Interviewer: What surface of the target does this binder cover?

Designer: It covers a patch of strand and loops on a bacterial DUF4469 domain-containing protein, where acidic side chains lie beside nonpolar and aromatic ones. The 63-residue minibinder lays two helices across it.

Interviewer: The target sequence is: MEKRVKKRYDIDVPAAGGTFSKTFELEKTVVKVHGILFTSDRDDLMFYRGSAKVELNRDELFPENYETKLLMSGLNVSPNERYFNLGGVQPGNFKLKVDYKDTPDTRLQFVPYRISIYLDLETIS

The starting binder, our first working design, is: SLREERARLERAFIEAVERYIERMRALKRSGGSDAEKMQAFDDHVPENKSISRQLAAVEAALQ

Structure prediction before any mutation:
Amino acid sequence: MEKRVKKRYDIDVPAAGGTFSKTFELEKTVVKVHGILFTSDRDDLMFYRGSAKVELNRDELFPENYETKLLMSGLNVSPNERYFNLGGVQPGNFKLKVDYKDTPDTRLQFVPYRISIYLDLETIS
Amino acid sequence: SLREERARLERAFIEAVERYIERMRALKRSGGSDAEKMQAFDDHVPENKSISRQLAAVEAALQ
């Protein structure tokens, strides 16, 4: 039986100006990846400073330095429009690699922050 | 019918994403620049957004 679930993955950004990388293992029950959404406990820092490279199955879904603000959603967006749509790509090797880059911006005072990546997944139970 | 249109749009979406992924794989094999990879993404985005909007409209009409 197929169902849609949302899964959250976190990357801490403890220092200004770095690249912070994690590889997440998707559960083997995942059959399609439908969407991706970036959020943060400091949306202002992520909006102005963040970029990310995202790979699924070693395929670059988003190239290096892609601005994360383009993957965020506002509160007034319908649930079906909050995620960047990936069309139901296959999970392949079940590895999601995210390289998040914080680029200093003198308009904002850096504080440590966390980004969260949500995937909209289709699973077999 | 709306269900047939949804299925057509879903297939078109998968095909568009597969073309993009293959273009990115080709750039990786040839040592393509970051600018070439960003261009591949920028070429894909309008098609992605167009199909996404059409799917949203069909889904809304099916409610």

What do the comparisons rest on?

Designer: Every structure and binding outcome here is computed, not measured.

Interviewer: What happens with tyrosine in place of Lys37 and serine in place of Asn48, both in the binder's second helix?

Designer: A large predicted loss. Lys37 normally forms a salt bridge with target Glu60, while Asn48 rests against target Phe84 and hydrogen-bonds to the backbone of target Asn85. The variant cannot be placed reliably, and neither mutation can be blamed alone.

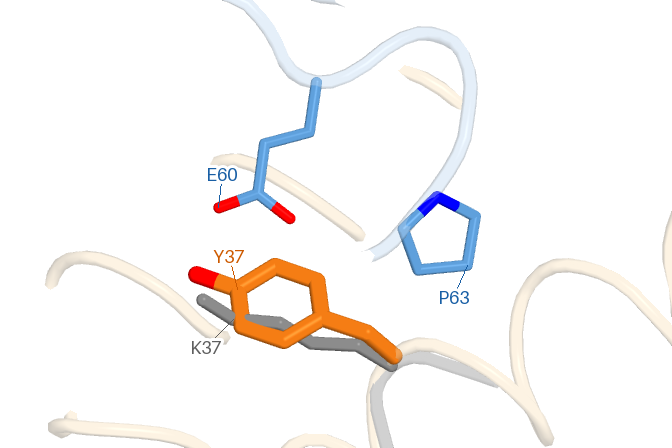
Tyrosine in place of Lys37, overlaid on the earlier pose near target Glu60 and Pro63, with the old side chain gray, the new orange and target residues blue. Throughout, dashed lines are the polar contacts of just the one model drawn; some don't hold up in repeat predictions, and the text doesn't count them.

Interviewer: And isoleucine in place of Phe13, in the first helix?

Designer: That brings a large predicted gain and becomes the working design. Both side chains meet target Asn85 and Gly87, but binder Ile14, Val17 and Ile21 now also reach target Gly87, Leu86 and Leu61, respectively. Removing the bulky ring may let the helix settle closer.

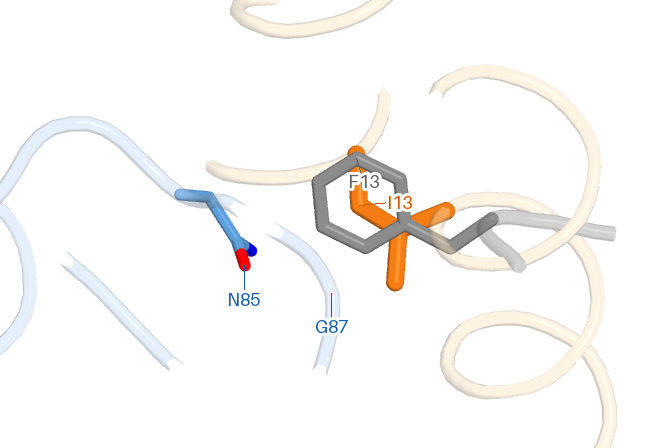
Isoleucine in place of Phe13, with target Asn85 and Gly87.

Interviewer: What about leucine in place of Ile21, further along that helix?

Designer: Predicted binding is about the same, so Ile21 stays. Its snug contact with target Asp59 and Leu61 gives way to glancing touches that extend to target Glu60 and Val89.

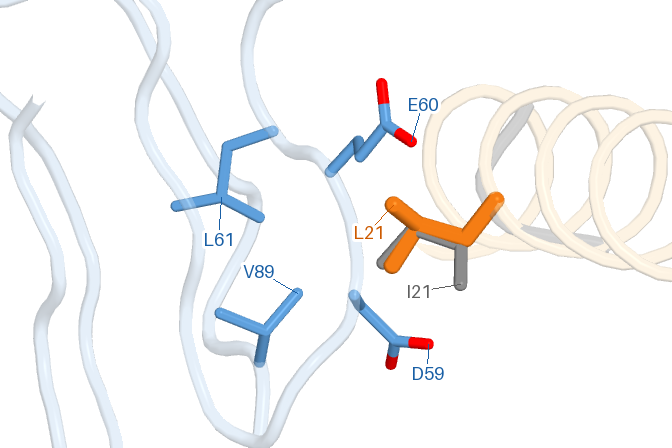
Leucine in place of Ile21, with target Asp59, Glu60, Leu61 and Val89.

Interviewer: Suppose that helix has asparagine in place of Ile21 and lysine in place of Met24?

Designer: That design is predicted to bind far more weakly. Lys24 trades methionine's contact with target Glu60 for a hydrogen bond to its backbone and a salt bridge with target Asp59, but Asn21 only grazes that aspartate and leaves target Leu61. Binder Ile14, Val17 and Tyr20 lose contacts too, suggesting that the polar pair unsettles the helix's fit.

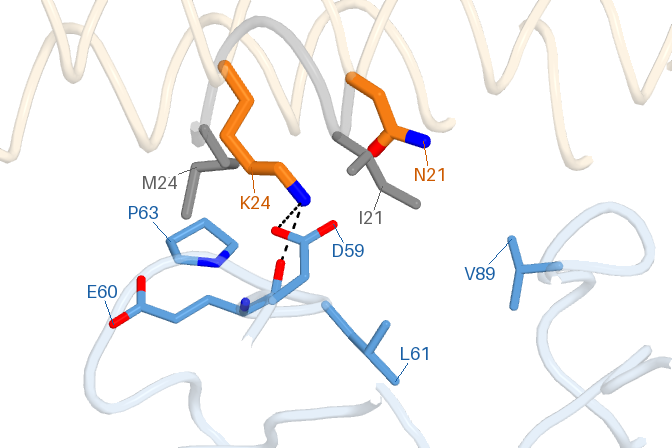
Asparagine in place of Ile21 and lysine in place of Met24, with target Asp59, Glu60 and Leu61.

Interviewer: And phenylalanine in place of Tyr20 with alanine in place of Ser30, also in the first helix?

Designer: Little predicted change, and neither is kept. The ring still lies against target Leu61, so the lost hydrogen bond from tyrosine to that residue's backbone appears dispensable. Neither side chain at position 30 steadily contacts the target.

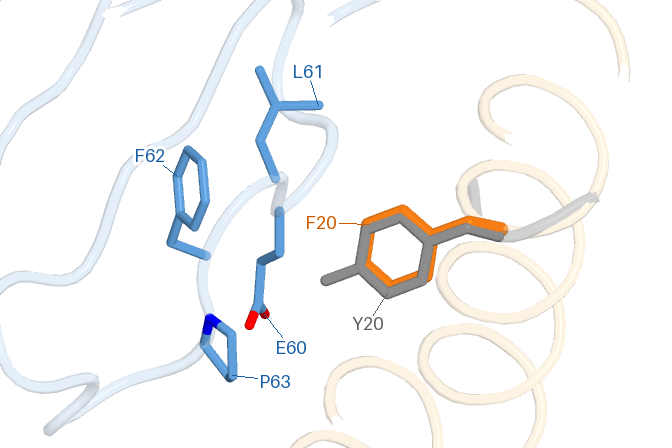
Phenylalanine in place of Tyr20, with target Glu60 through Pro63.

Interviewer: What does alanine in place of Asn48 do?

Designer: It causes a large predicted loss. A methyl group cannot make asparagine's hydrogen bond to target Asn85 and offers target Phe84 less surface. That may be the reason, though there is no reliable pose to inspect.

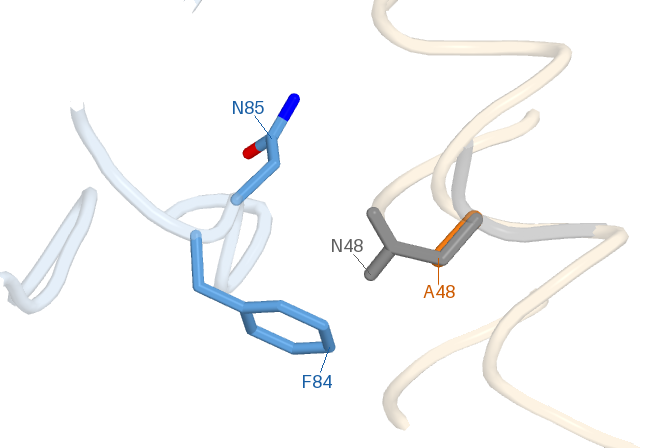
Alanine in place of Asn48, overlaid on the earlier pose near target Phe84 and Asn85.

Interviewer: How about arginine in place of Ala56, late in the second helix?

Designer: The prediction hardly moves, so alanine stays. Either residue touches target Glu81, and arginine forms no salt bridge despite its opposite charge.

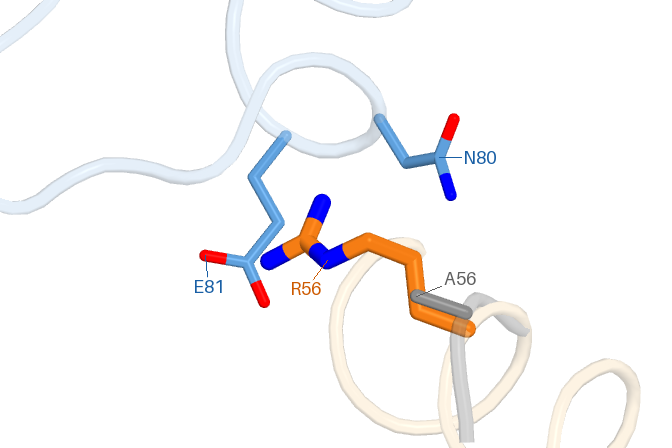
Arginine in place of Ala56, with target Asn80 and Glu81.

Interviewer: And alanine in place of Ile14, in the first helix?

Designer: This is predicted to bind more tightly, and Ala14 joins Ile13 in the working design. Isoleucine sits against target Gly87, whereas alanine only brushes it. The contacts alone do not explain the gain.

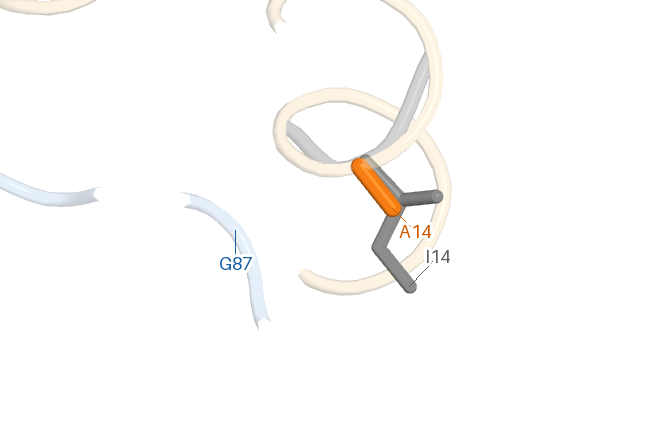
Alanine in place of Ile14, with target Gly87.

Interviewer: What comes of valine in place of Asn48?

Designer: A predicted loss. Valine lies against target Phe84 and Asn85, but its nonpolar side chain cannot hydrogen-bond to the latter's backbone. Binder Ser52 loses its bond to that asparagine too, and a new one from binder Tyr20 to the backbone of target Glu60 apparently fails to compensate.

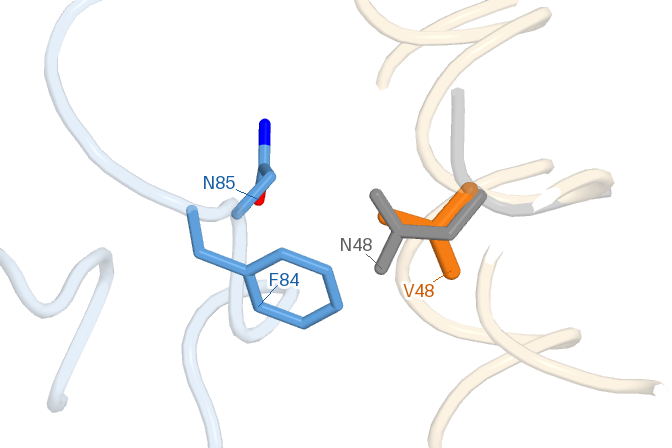
Valine in place of Asn48, with target Phe84 and Asn85.

Interviewer: And histidine in place of Arg25, in the first helix?

Designer: The design is predicted to bind more weakly. Arginine's salt bridge with target Asp59 disappears, and histidine finds no lasting partner, probably because it is shorter and mostly uncharged.

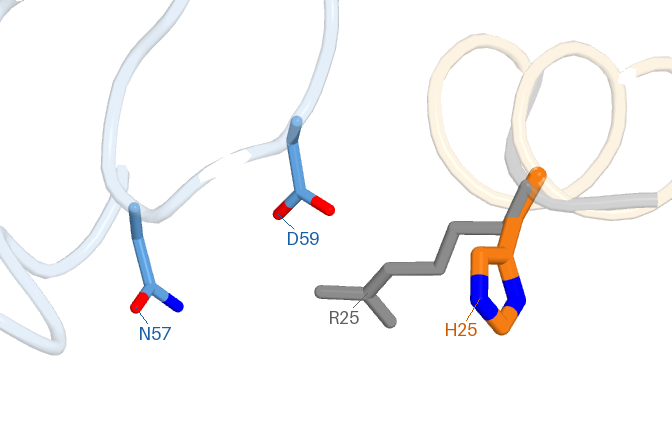
Histidine in place of Arg25, with target Asn57 and Asp59.

Interviewer: How does threonine in place of Asn48 fare?

Designer: The predicted loss is large. Threonine only skims target Phe84 and Asn85. As with valine, binder positions 48 and 52 lose their hydrogen bonds to that asparagine while Tyr20 gains one to target Glu60. Polarity alone seems insufficient.

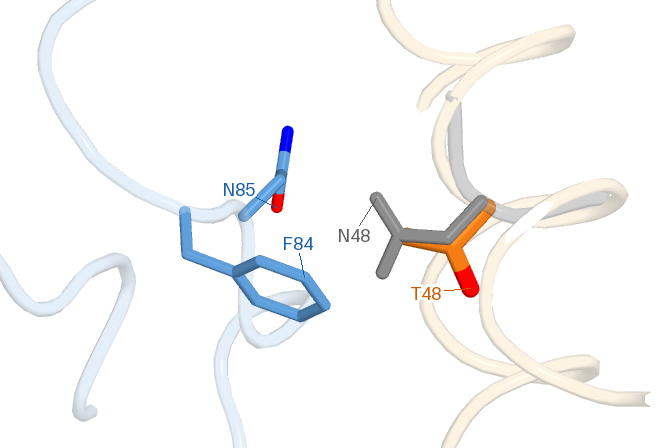
Threonine in place of Asn48, with target Phe84 and Asn85.

Interviewer: What about arginine in place of Ala56, now that the binder carries Ala14?

Designer: Again there is no appreciable predicted change, and alanine remains. The longer side chain simply keeps the contact with target Glu81.

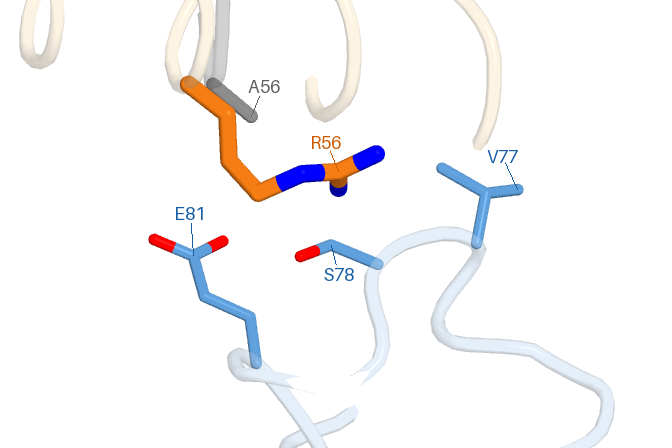
Arginine in place of Ala56, with target Val77, Ser78 and Glu81.

Interviewer: And arginine in place of Asn48?

Designer: It is predicted to bind far more weakly, although arginine keeps both the contact with target Phe84 and the bond to the backbone of target Asn85. Elsewhere, binder Ile21 parts from target Leu61, and binder Lys49 from target Phe84. Accommodating so long a side chain may shift the binder.

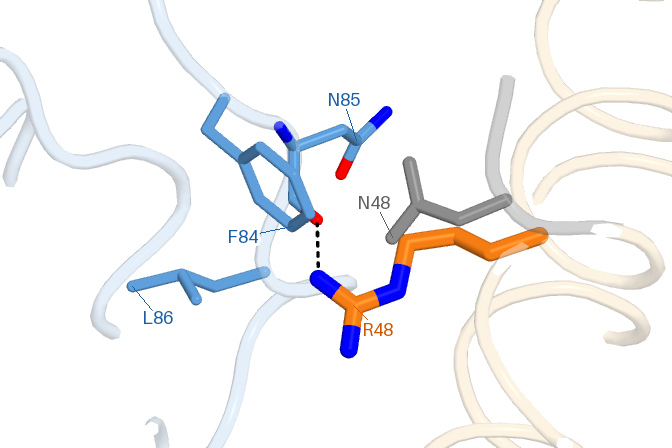
Arginine in place of Asn48, with target Phe84, Asn85 and Leu86.

Interviewer: What follows from glutamine in place of Glu10, in the first helix?

Designer: Predicted binding holds level, and Glu10 stays. Neither residue engages the target steadily, so this charge seems to matter little.

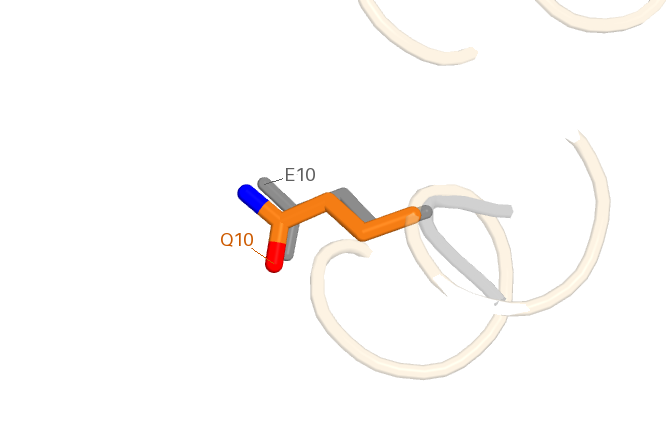
Glutamine in place of Glu10, with no target residue near enough to draw.

Interviewer: And leucine in place of Ile21 in the current working design?

Designer: Much the same predicted binding, so it is not adopted. Firm contact with target Asp59 and Leu61 again becomes lighter and more scattered. A similar nonpolar side chain appears tolerable.

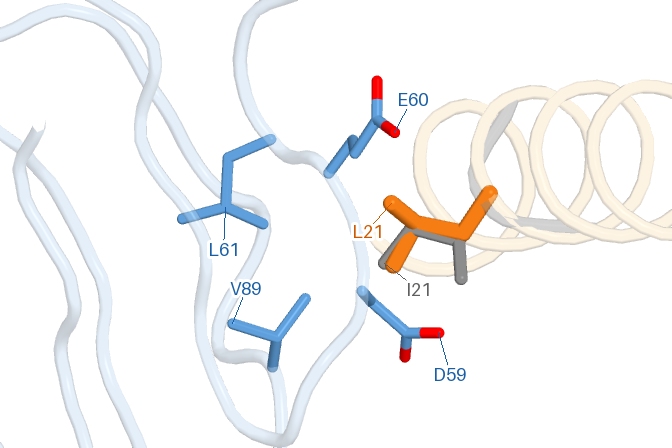
Leucine in place of Ile21, with target Asp59, Glu60, Leu61 and Val89.

Interviewer: How about asparagine in place of Met24?

Designer: That is roughly neutral in the prediction, and methionine stays. Asparagine hydrogen-bonds to target Glu60 instead of leaning on it, and binder Tyr20 switches its backbone partner from target Leu61 to Glu60. Binder Ile21 and Lys37 lose some packing, so the changes may cancel.

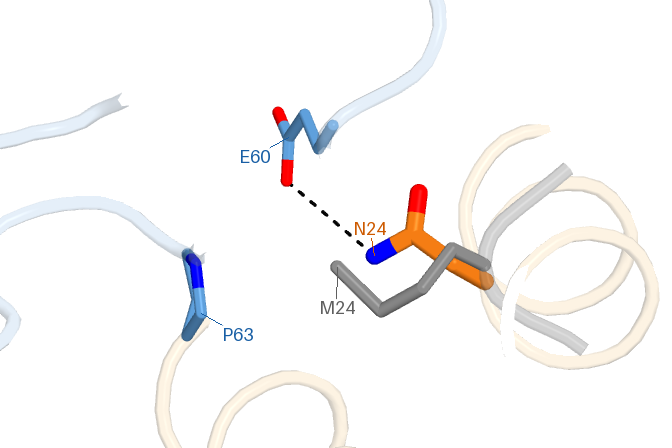
Asparagine in place of Met24, with target Glu60 and Pro63.

Interviewer: What about arginine in place of Lys28 in the first helix, with methionine in place of Phe41 in the second?

Designer: Together they give a predicted gain, and both enter the working design. Where lysine just grazes target Arg58, Arg28 hydrogen-bonds to its backbone and forms a salt bridge with target Asp59. Flexible Met41 keeps the ring's contacts with target Phe62, Pro63 and Tyr66, but not Phe84. Binder Met24 also reaches target Pro63, and binder Asp34 no longer sits near the like charge of target Glu64. Neither mutation can take the credit alone.

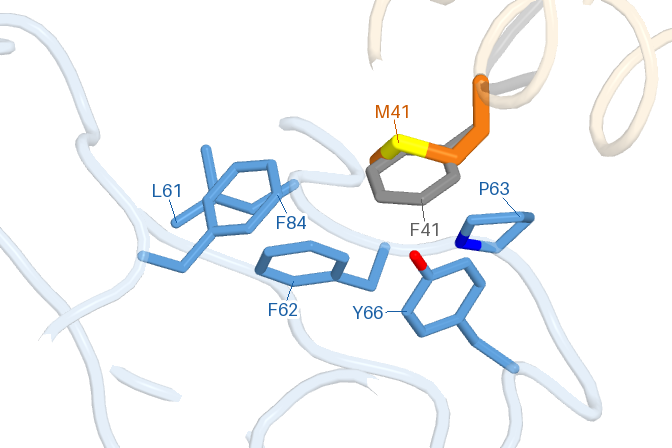
Methionine in place of Phe41, with target Phe62, Pro63, Tyr66 and Phe84.

Interviewer: And asparagine in place of Ala56?

Designer: No real predicted difference, so alanine is retained. Asparagine touches target Glu81 just as alanine and arginine do, suggesting a permissive position.

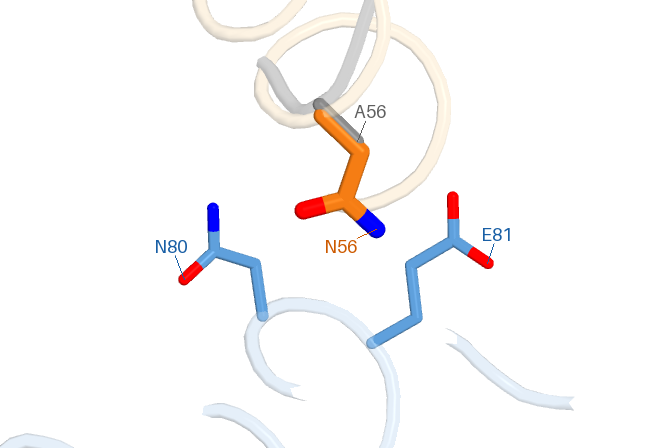
Asparagine in place of Ala56, with target Asn80 and Glu81.

Interviewer: What happens with arginine in place of Asp34 and serine in place of Glu59, in the binder's second helix?

Designer: Predicted binding is essentially unchanged, and neither is kept. Unlike the aspartate, Arg34 hydrogen-bonds to the backbone of target Glu64 and Asn65, while Ser59 gives up a faint touch on target Asn80. Binder Lys37 replaces Met41 against target Pro63. The extra bonds bring no evident net benefit.

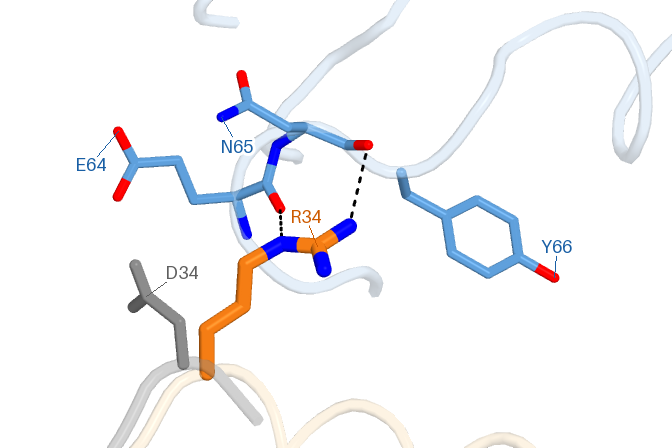
Arginine in place of Asp34, with target Glu64, Asn65 and Tyr66.

Interviewer: Which design comes out best overall?

Designer: The one carrying Ile13, Ala14, Arg28 and Met41, which is predicted to bind far more tightly than the start: SLREERARLERAIAEAVERYIERMRALRRSGGSDAEKMQAMDDHVPENKSISRQLAAVEAALQ

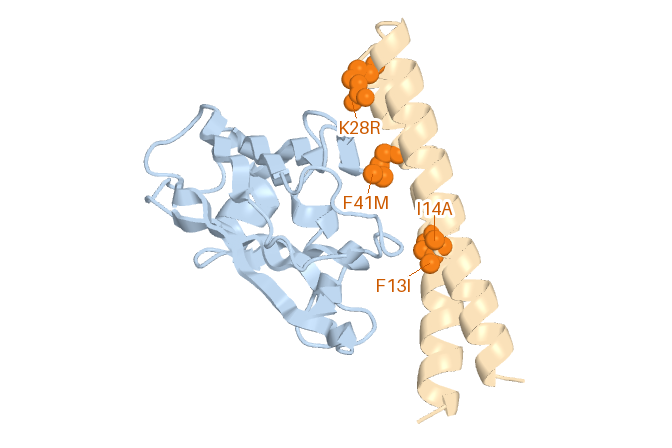
The final complex, with the target pale blue, the binder pale orange and side chains that differ from the start as orange spheres.

Interviewer: So what does this target want from a binder?

Designer: The predictions favor asparagine at binder position 48, where a compact amide fits against target Phe84 and bonds to the backbone of target Asn85. They also favor positive charges facing the acidic strand: Arg25 at target Asp59, joined in the best design by Arg28, with Lys37 at target Glu60, though those last two are never changed alone.

Near target Gly87, they prefer the smaller nonpolar options, isoleucine at binder position 13 and alanine at 14. Isoleucine or leucine suits 21, and an aromatic ring suits 20, beside target Leu61, while binder Met38 and Met41 cover target Pro63 and Tyr66. Binder positions 10 and 56 seem tolerant. The predictions argue against replacing Asn48, putting histidine at 25, or pairing asparagine at 21 with lysine at 24.